Mutating a nanobody against a polyhydroxyalkanoic acid system protein

The target is a polyhydroxyalkanoic acid system protein from Halieaceae, or possibly one domain of it: MSDIRLSRTHSLSSEEREVVMSALVEYLVETLNATVKRSTDRVTFRGKGYGGHVTLDAGTVEGSVRLGGMMKPLKGVISREIGKVLDNYLGAP

The starting nanobody, numbered sequentially like the target and not by an antibody scheme, is: QVQLQESGGGLVQAGGSLRLSCAASGRTSGILTYGWFRQAPGKEREFVAAVFSVASKSYNADSVKGRFTISRDNAKNTVSLQMNSLKPEDTAVYYCAAAHRITTTAEYFDYWGQGTQVTVSS

Structure prediction before any mutation:
């Protein structure tokens, strides 16, 4: 069972989607030191105390994040910050 | 607010090169896209190139691919457009623009410069 689940619509072009996915991979690897696997429209990641995936297709973004015990109390804060990042990248809902 | 100031425009012969520069000042944190647009007389404003602060990526319009290169100097808050192999059809006012989201669509850009004229003669 994931700790954080999200789903949003968006109107990004295929070029804009590629930028968003590349940015997500770069952030996960460079900032969070996560292990990342990427396919065309999906990123799967695992790091210290967390793991999950994000799928960004032509009209929606969907994501799921599992938090380890040390990070579970931060679920609300982490969820809010993810929402802010999505607003910036995809536009506010 | 973010202020954008272009420079480097001018007159150049076909086949020549110019380098445009755009200085960004003000509250630039949170900007995710810097872009260049251009507008020729009697035509709609046209996307030229963008650089994204995330992913270290850029994107060029098909009409300028291989000839123009957008780059960003984060330390100086400047964005440059290197324009090579210029053609008369590149004649336009060039505008620097910035957005709080990832985009190449003019209507989503929040801040615009005043524009700089580029004229390419035969």
């Amino acid at each position: 069972m994931s700790d954080i689940r999200l789903s949003r619509t968006h109107s990004l072009s295929s070029e804009e989607r590629e930028v968003v996915m590349s940015a997500l991979v770069e952030y996960l690897v460079e900032t969070l030191n996560a292990t990342v696997k990427r396919s065309t429209d999906r990123v799967t990641f695992r790091g210290k105390g967390y793991g999950g995936h994000v799928t960004l297709d032509a009209g929606t973004v969907e994501g799921s994040v599992r938090l380890g015990g040390m990070m579970k109390p931060l679920k609300g804060v982490i969820s809010r910050e993810i929402g802010k990042v999505l607003d910036n990248y995809l536009g506010a809902p | 607010q973010v202020q954008l100031q272009e420079s480097g425009g001018g007159l150049v012969q076909a086949g020549g090169s110019l380098r445009l520069s755009c200085a960004a000042s003000g509250r630039t944190s949170g900007i995710l896209t810097y872009g260049w647009f251009r507008q020729a007389p009697g035509k709609e404003r046209e996307f030229v190139a963008a650089v994204f602060s995330v992913a270290s990526k850029s994107y060029n319009a098909d009409s300028v691919k291989g000839r123009f290169t957008i780059s960003r100097d984060n330390a100086k808050n400047t964005v440059s457009l290197q324009m090579n192999s210029l053609k008369p059809e590149d004649t336009a006012v060039y505008y620097c623009a910035a957005a709080h989201r990832i985009t190449t669509t003019a209507e989503y850009f929040d801040y615009w410069g005043q524009g700089t004229q580029v004229t390419v003669s035969s």

Every structure and binding outcome here is a computed prediction, with no experiment behind it.

Trial 1. The starting design is our template, the best design so far. In its CDR3 loop, the backbone of T104 hydrogen-bonds to the target's E16. What does T104R do to the predicted affinity? Result: It lowers it, and the template stays. The variant has no reliable docked position. Arginine looks like a natural partner for glutamate, but the original bond comes from the backbone, and a long side chain may make that close approach harder.

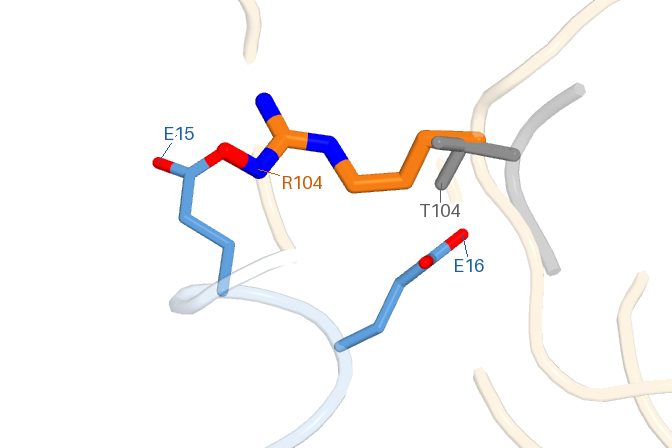
T104R beside target E15 and E16, with the old side chain in gray, the new one in orange and target residues in blue. In every panel, a dashed line is a polar contact in that particular model; a bond that most other predictions lack is treated as absent in the text.

Trial 2. Next door in the binder, T103 also hydrogen-bonds to target E16. Assume T103A is introduced. Is binding predicted to drop? Result: No, it is predicted to rise, and T103A enters the template. A103 only grazes E16, and binder K57 leaves target S22. However, binder R101 now forms a salt bridge with E16 and rests against target L90 and G91. Removing the threonine probably lets the loop settle so that a charged partner reaches the glutamate.

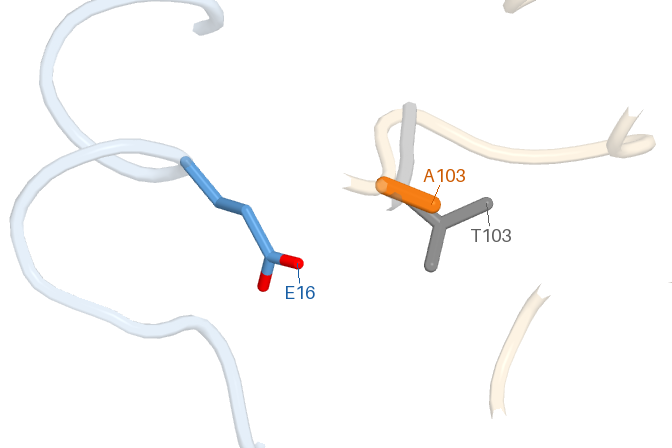
T103A and target E16.

Trial 3. Binder I102 lies against target E16, V19, V20 and Y89, and shares a backbone-to-backbone hydrogen bond with Y89. Should we expect I102L to leave binding intact, or change it? Result: It changes predicted binding much for the worse and is discarded. No trustworthy complex emerges. Leucine is just as large and hydrophobic as isoleucine, but it branches farther from the backbone, so this patch between the target's helices seems to select for shape.

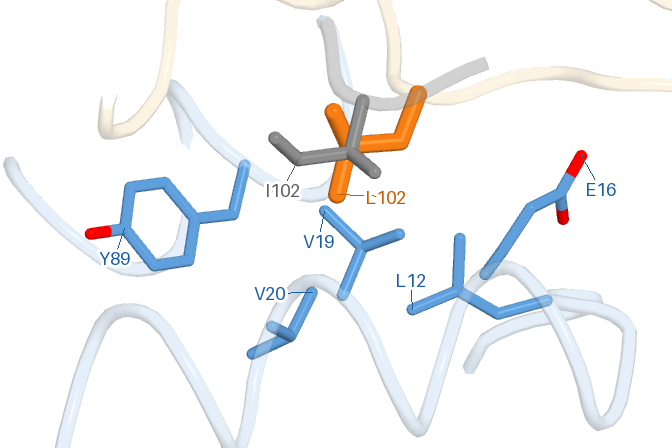
I102L among target L12, E16, V19, V20 and Y89.

Trial 4. Binder R101 pairs with target E16 and touches L90 and G91, while binder T104 sits against E16 and hydrogen-bonds to it. Does a variant with R101Y and T104L outperform the template in predicted binding? Result: No, it falls far short, and neither mutation is kept. Its placement on the target is uncertain. Losing both a positive charge and a hydroxyl plausibly leaves E16 poorly partnered, though this trial cannot divide the blame.

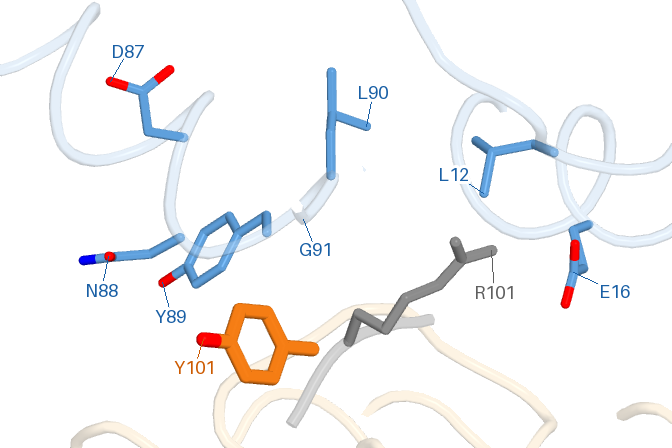
R101Y with target L12, E16 and D87 through G91.

Trial 5. In the binder's CDR2, K57 makes only glancing contact with target E18 and E26. What does K57M do to the predicted affinity? Result: It raises it, and K57M joins T103A in the template. M57 packs against target V19. The lysine was apparently gaining little from the nearby acids, whereas methionine offers similar reach with a nonpolar end that suits valine.

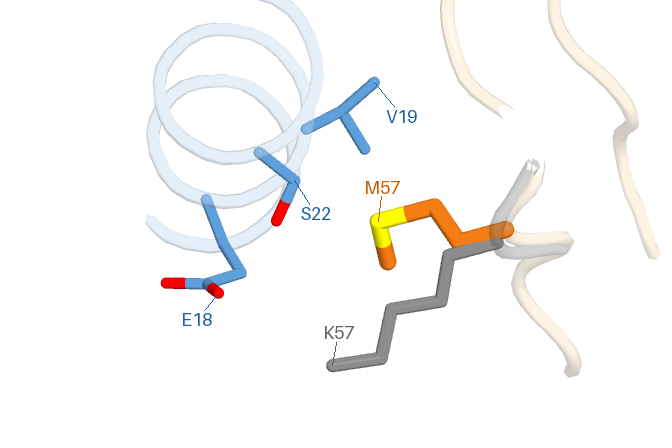
K57M near target E18, V19 and S22.

Trial 6. Binder S56 hydrogen-bonds to target E26 through both its backbone and its side chain. Suppose we introduce S56H. Is binding predicted to drop? Result: Yes, steeply, so serine stays. The variant finds no convincing binding position. Histidine can donate a hydrogen bond too, but its ring probably cannot copy the compact arrangement in which a hydroxyl and the adjoining backbone hold the same carboxylate.

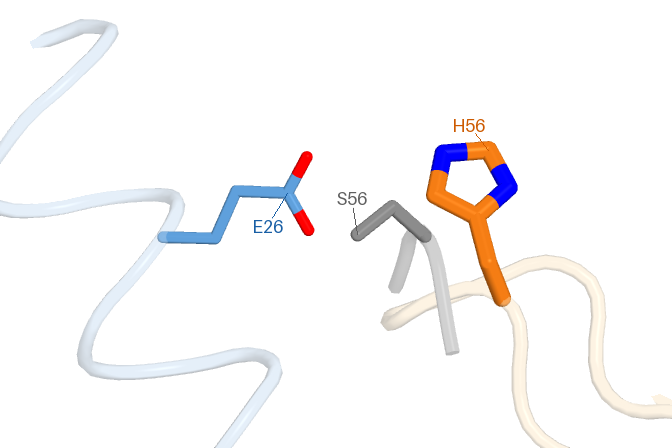
S56H and target E26.

Trial 7. Binder Y59, also in CDR2, rests on target E15. Would Y59K preserve predicted binding, or alter it? Result: It alters it, greatly for the worse, and is set aside. K59 scarcely reaches E15. Binder M57 picks up target S22, but binder S56 loses its side-chain bond to E26, and binder I102 no longer packs against Y89. The broad ring may steady the whole interface in a way that a flexible lysine cannot, despite its complementary charge.

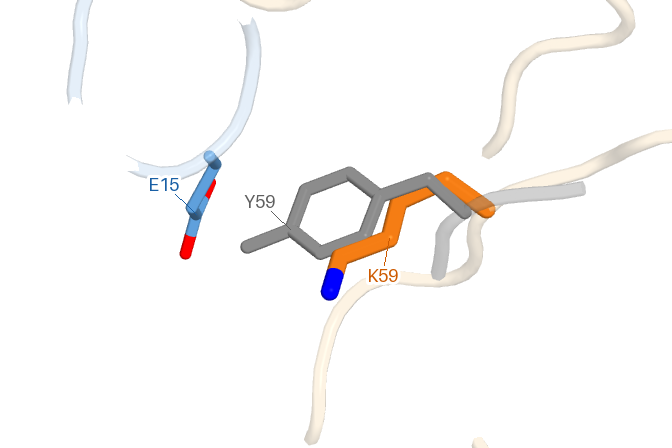
Y59K and target E15.

Trial 8. In CDR1, binder L32 leans on target N88 and Y89. Is it fair to say that the L32F variant is predicted to bind better than the template? Result: No, it is predicted to bind far worse, and we keep the template. No dependable docking is found. The larger side chain may disturb the fit in this design, but without new contacts to inspect the cause remains open.

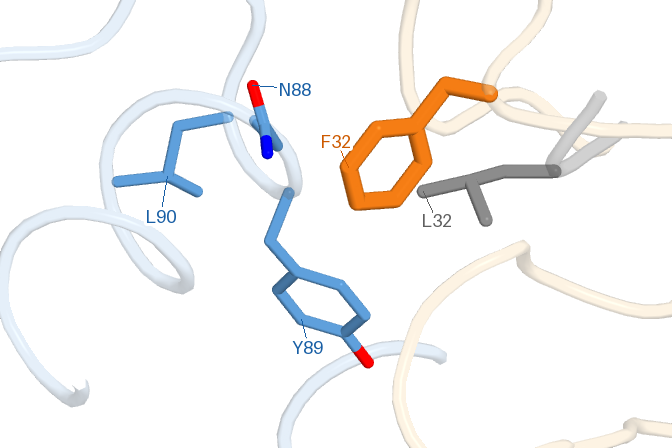
L32F beside target N88, Y89 and L90.

Trial 9. With M57 in the template, binder I102 still contacts target E16, V19, V20 and Y89, including the backbone bond to Y89. What does I102L do to the predicted affinity in this setting? Result: It lowers it sharply, and isoleucine is retained. Once more the binder cannot be placed with confidence. The improvement in CDR2 does not rescue the swap, which strengthens the inference that isoleucine's branching matters here.

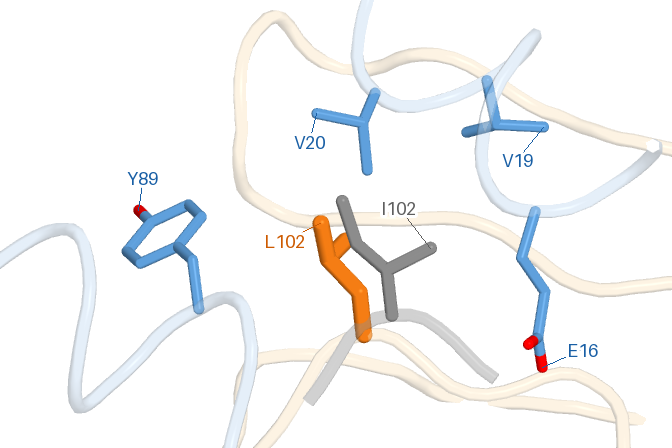
I102L with target E16, V19, V20 and Y89.

Trial 10. Binder G30, in CDR1, has no lasting contact with the target, and binder A103 just brushes target E16. Assume G30S and A103T are introduced together. Is binding predicted to drop? Result: Yes, it is predicted to drop, and both are left behind. S30 makes no steady contact either. Binder T103 and T105 gain hydrogen bonds to E16, and binder M57 touches target S22. In exchange, binder R101 leaves L90, binder I102 leaves E16, and binder T104 loses its side-chain bond to E16. Restoring threonine seems to displace useful contacts, in keeping with trial 2, although G30S may contribute.

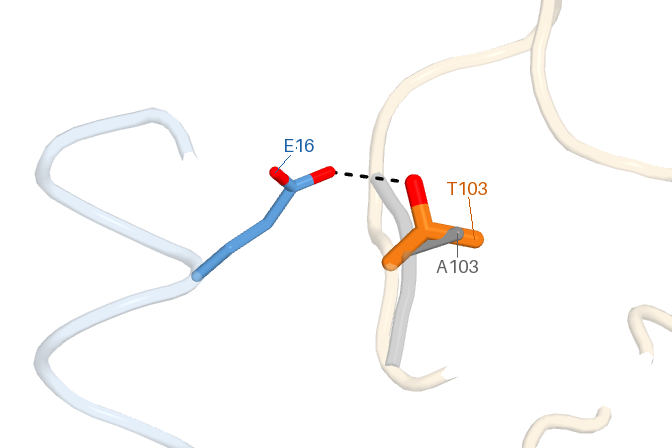
A103T and target E16.

Trial 11. Return to binder R101, with its salt bridge to target E16 and its contacts with L90 and G91. Should we expect R101Y alone to leave binding intact, or change it? Result: Predicted binding changes, much for the worse, and the template stands. The variant yields no credible complex. This mutation is therefore damaging without T104L, probably because tyrosine cannot supply the positive charge that pairs with E16.

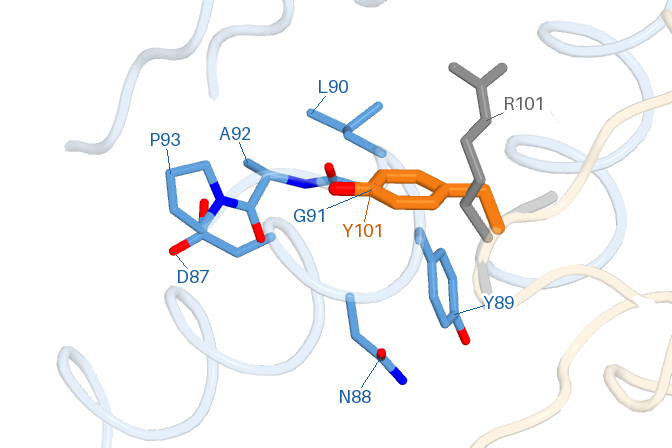
R101Y, with the variant overlaid on the template's pose, near target D87 through P93.

Trial 12. Binder R101 bridges to target E16, and its neighbor I102 fits against target E16, V19, V20 and Y89. Does the variant carrying R101D and I102F beat the template in predicted binding? Result: No, it does far worse and is dropped. Where it would sit is unresolved. Aspartate could repel E16, and phenylalanine could overfill the space that isoleucine occupies. Either might suffice, but the trial does not separate them.

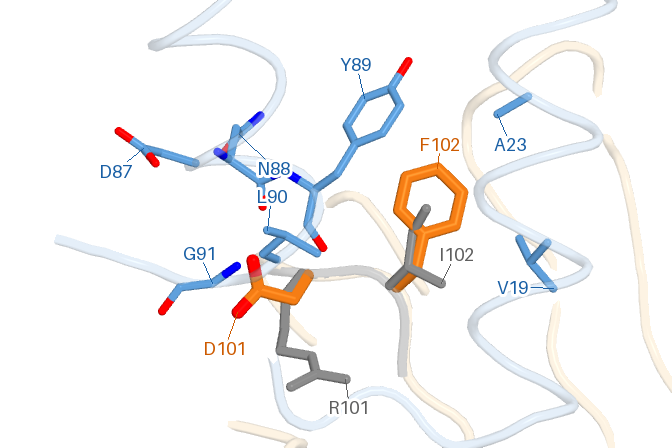
R101D and I102F, with the variant overlaid on the template's pose, near target V19, A23 and D87 through G91.

Trial 13. Binder L32 touches target N88 and Y89, and binder Y108, in CDR3, hydrogen-bonds to target S11. What do L32I and Y108H together do to the predicted affinity? Result: They raise it greatly, and both pass into the template. I32 touches only N88, while H108 lies against target E16 and hydrogen-bonds to it. Binder T105 also gains a bond to E16, and binder Y59 reaches target V19. Meanwhile binder R101 gives up G91, binder I102 gives up E16, and binder T104 loses its side-chain bond to E16. A better arrangement of donors around the glutamate is a plausible explanation, but neither mutation is tested alone, so the credit belongs to the pair.

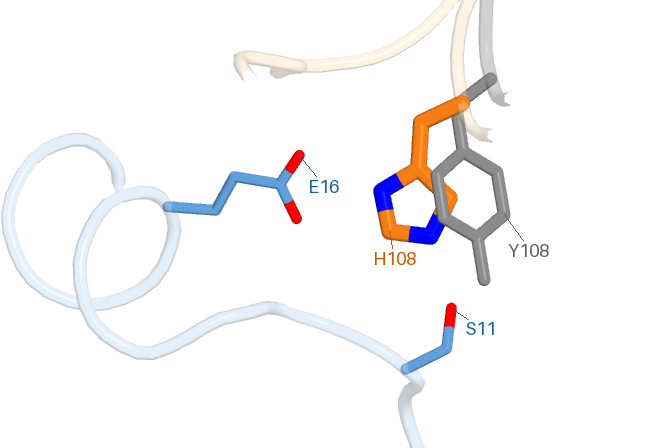
Y108H with target S11 and E16.

Trial 14. Binder R101 now hydrogen-bonds to target S11, besides pairing with E16 and touching L90. Imagine R101Y in this template. Is binding predicted to drop? Result: Yes, by a wide margin, so arginine remains. The variant again lacks a reliable docked position. Even with binder H108 beside E16, arginine's combination of charge, reach and hydrogen bonding appears hard to replace.

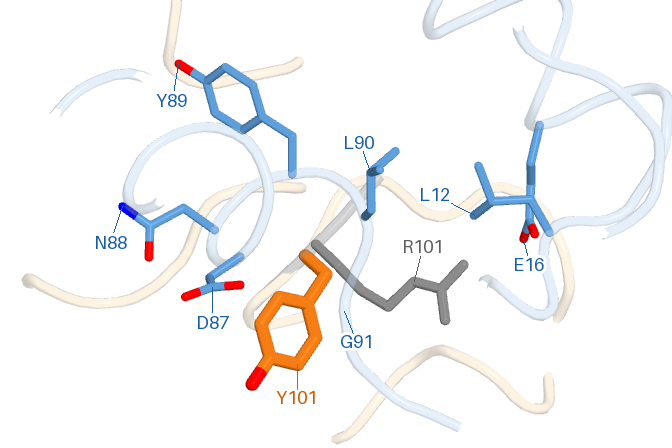
R101Y among target L12, E16 and D87 through G91.

Trial 15. Binder I32 contacts target N88, and binder Y59 covers target E15 and V19. Would I32Y with Y59R leave predicted binding as it is, or shift it? Result: They shift it for the worse and are not adopted. Y32 touches both N88 and Y89, so a ring can be accommodated there. R59 keeps V19 and hydrogen-bonds to target S22, but leaves E15. CDR2 also moves: binder V54 trades target Y89 for A23, binder A55 trades A23 for E26, and binder S56 loses its backbone bond to E26. As in trial 7, replacing Y59 accompanies a looser hold on E26, though I32Y may share responsibility.

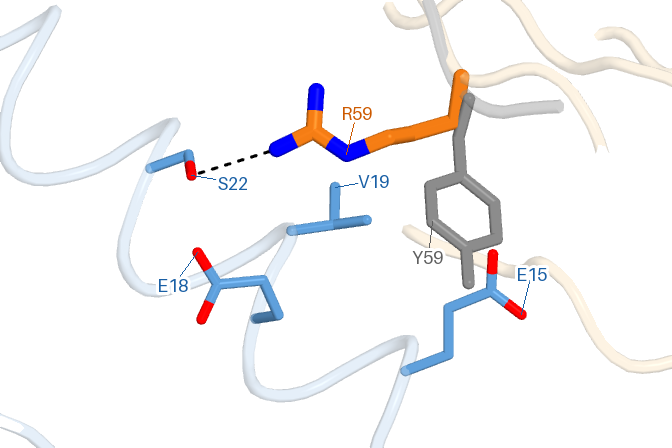
Y59R near target E15, E18, V19 and S22.

Trial 16. Binder A55, in CDR2, sits against target A23. Is the A55K variant predicted to outperform the template? Result: No, it underperforms badly and is not kept. K55 leaves A23 and makes only a faint contact with target T31, while binder S56 loses its hydrogen bonds to E26 altogether. A close alanine-to-alanine contact probably has no room for a long, charged side chain, so the loop is displaced.

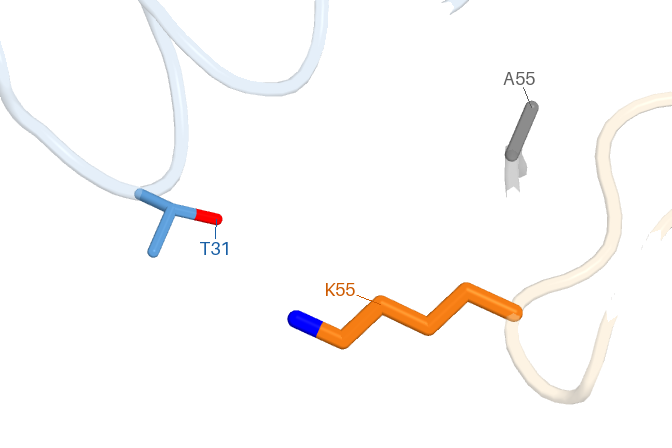
A55K and target T31, with the earlier binder overlaid on the new pose.

The best design overall comes from trial 13. It carries L32I, K57M, T103A and Y108H, has a confidently modelled interface, and is predicted to bind far better than the starting nanobody.

Its sequence is: QVQLQESGGGLVQAGGSLRLSCAASGRTSGIITYGWFRQAPGKEREFVAAVFSVASMSYNADSVKGRFTISRDNAKNTVSLQMNSLKPEDTAVYYCAAAHRIATTAEHFDYWGQGTQVTVSS

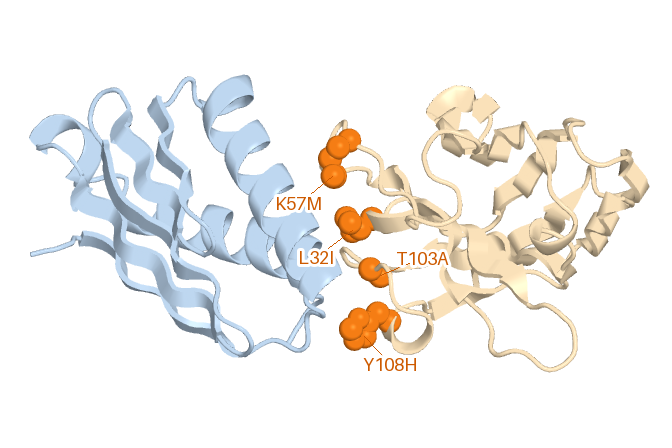
The final complex, with the target in pale blue, the binder in pale orange and the side chains that differ from the start as orange spheres.

What, then, does this target want from a binder? Around target E16, the predictions favor a positive charge supported by hydrogen-bond donors, supplied by binder R101, T104, T105 and H108. They prefer a small alanine at binder position 103, even at the cost of a direct hydrogen bond. Against target V19, V20 and Y89, they favor the particular hydrophobic shape of binder I102, whose backbone also bonds to Y89.

In the binder's CDR2, the predictions favor a small A55 against target A23, a compact S56 holding E26, and an aromatic Y59 over E15 and V19. Binder F52 and V54, never varied here, add packing on V19 and Y89 respectively. Methionine is preferred to lysine at binder position 57, although it is not among the final model's main contacts. Binder I32, against target N88, is supported only in combination with H108.

The predictions argue against replacing binder R101 with tyrosine, I102 with leucine or L32 with phenylalanine, and against enlarging binder A55 or S56. They also discourage adding positive charge merely because the target surface is acidic: every variant with a new lysine or arginine, at binder position 55, 59 or 104, is predicted to bind worse than its template.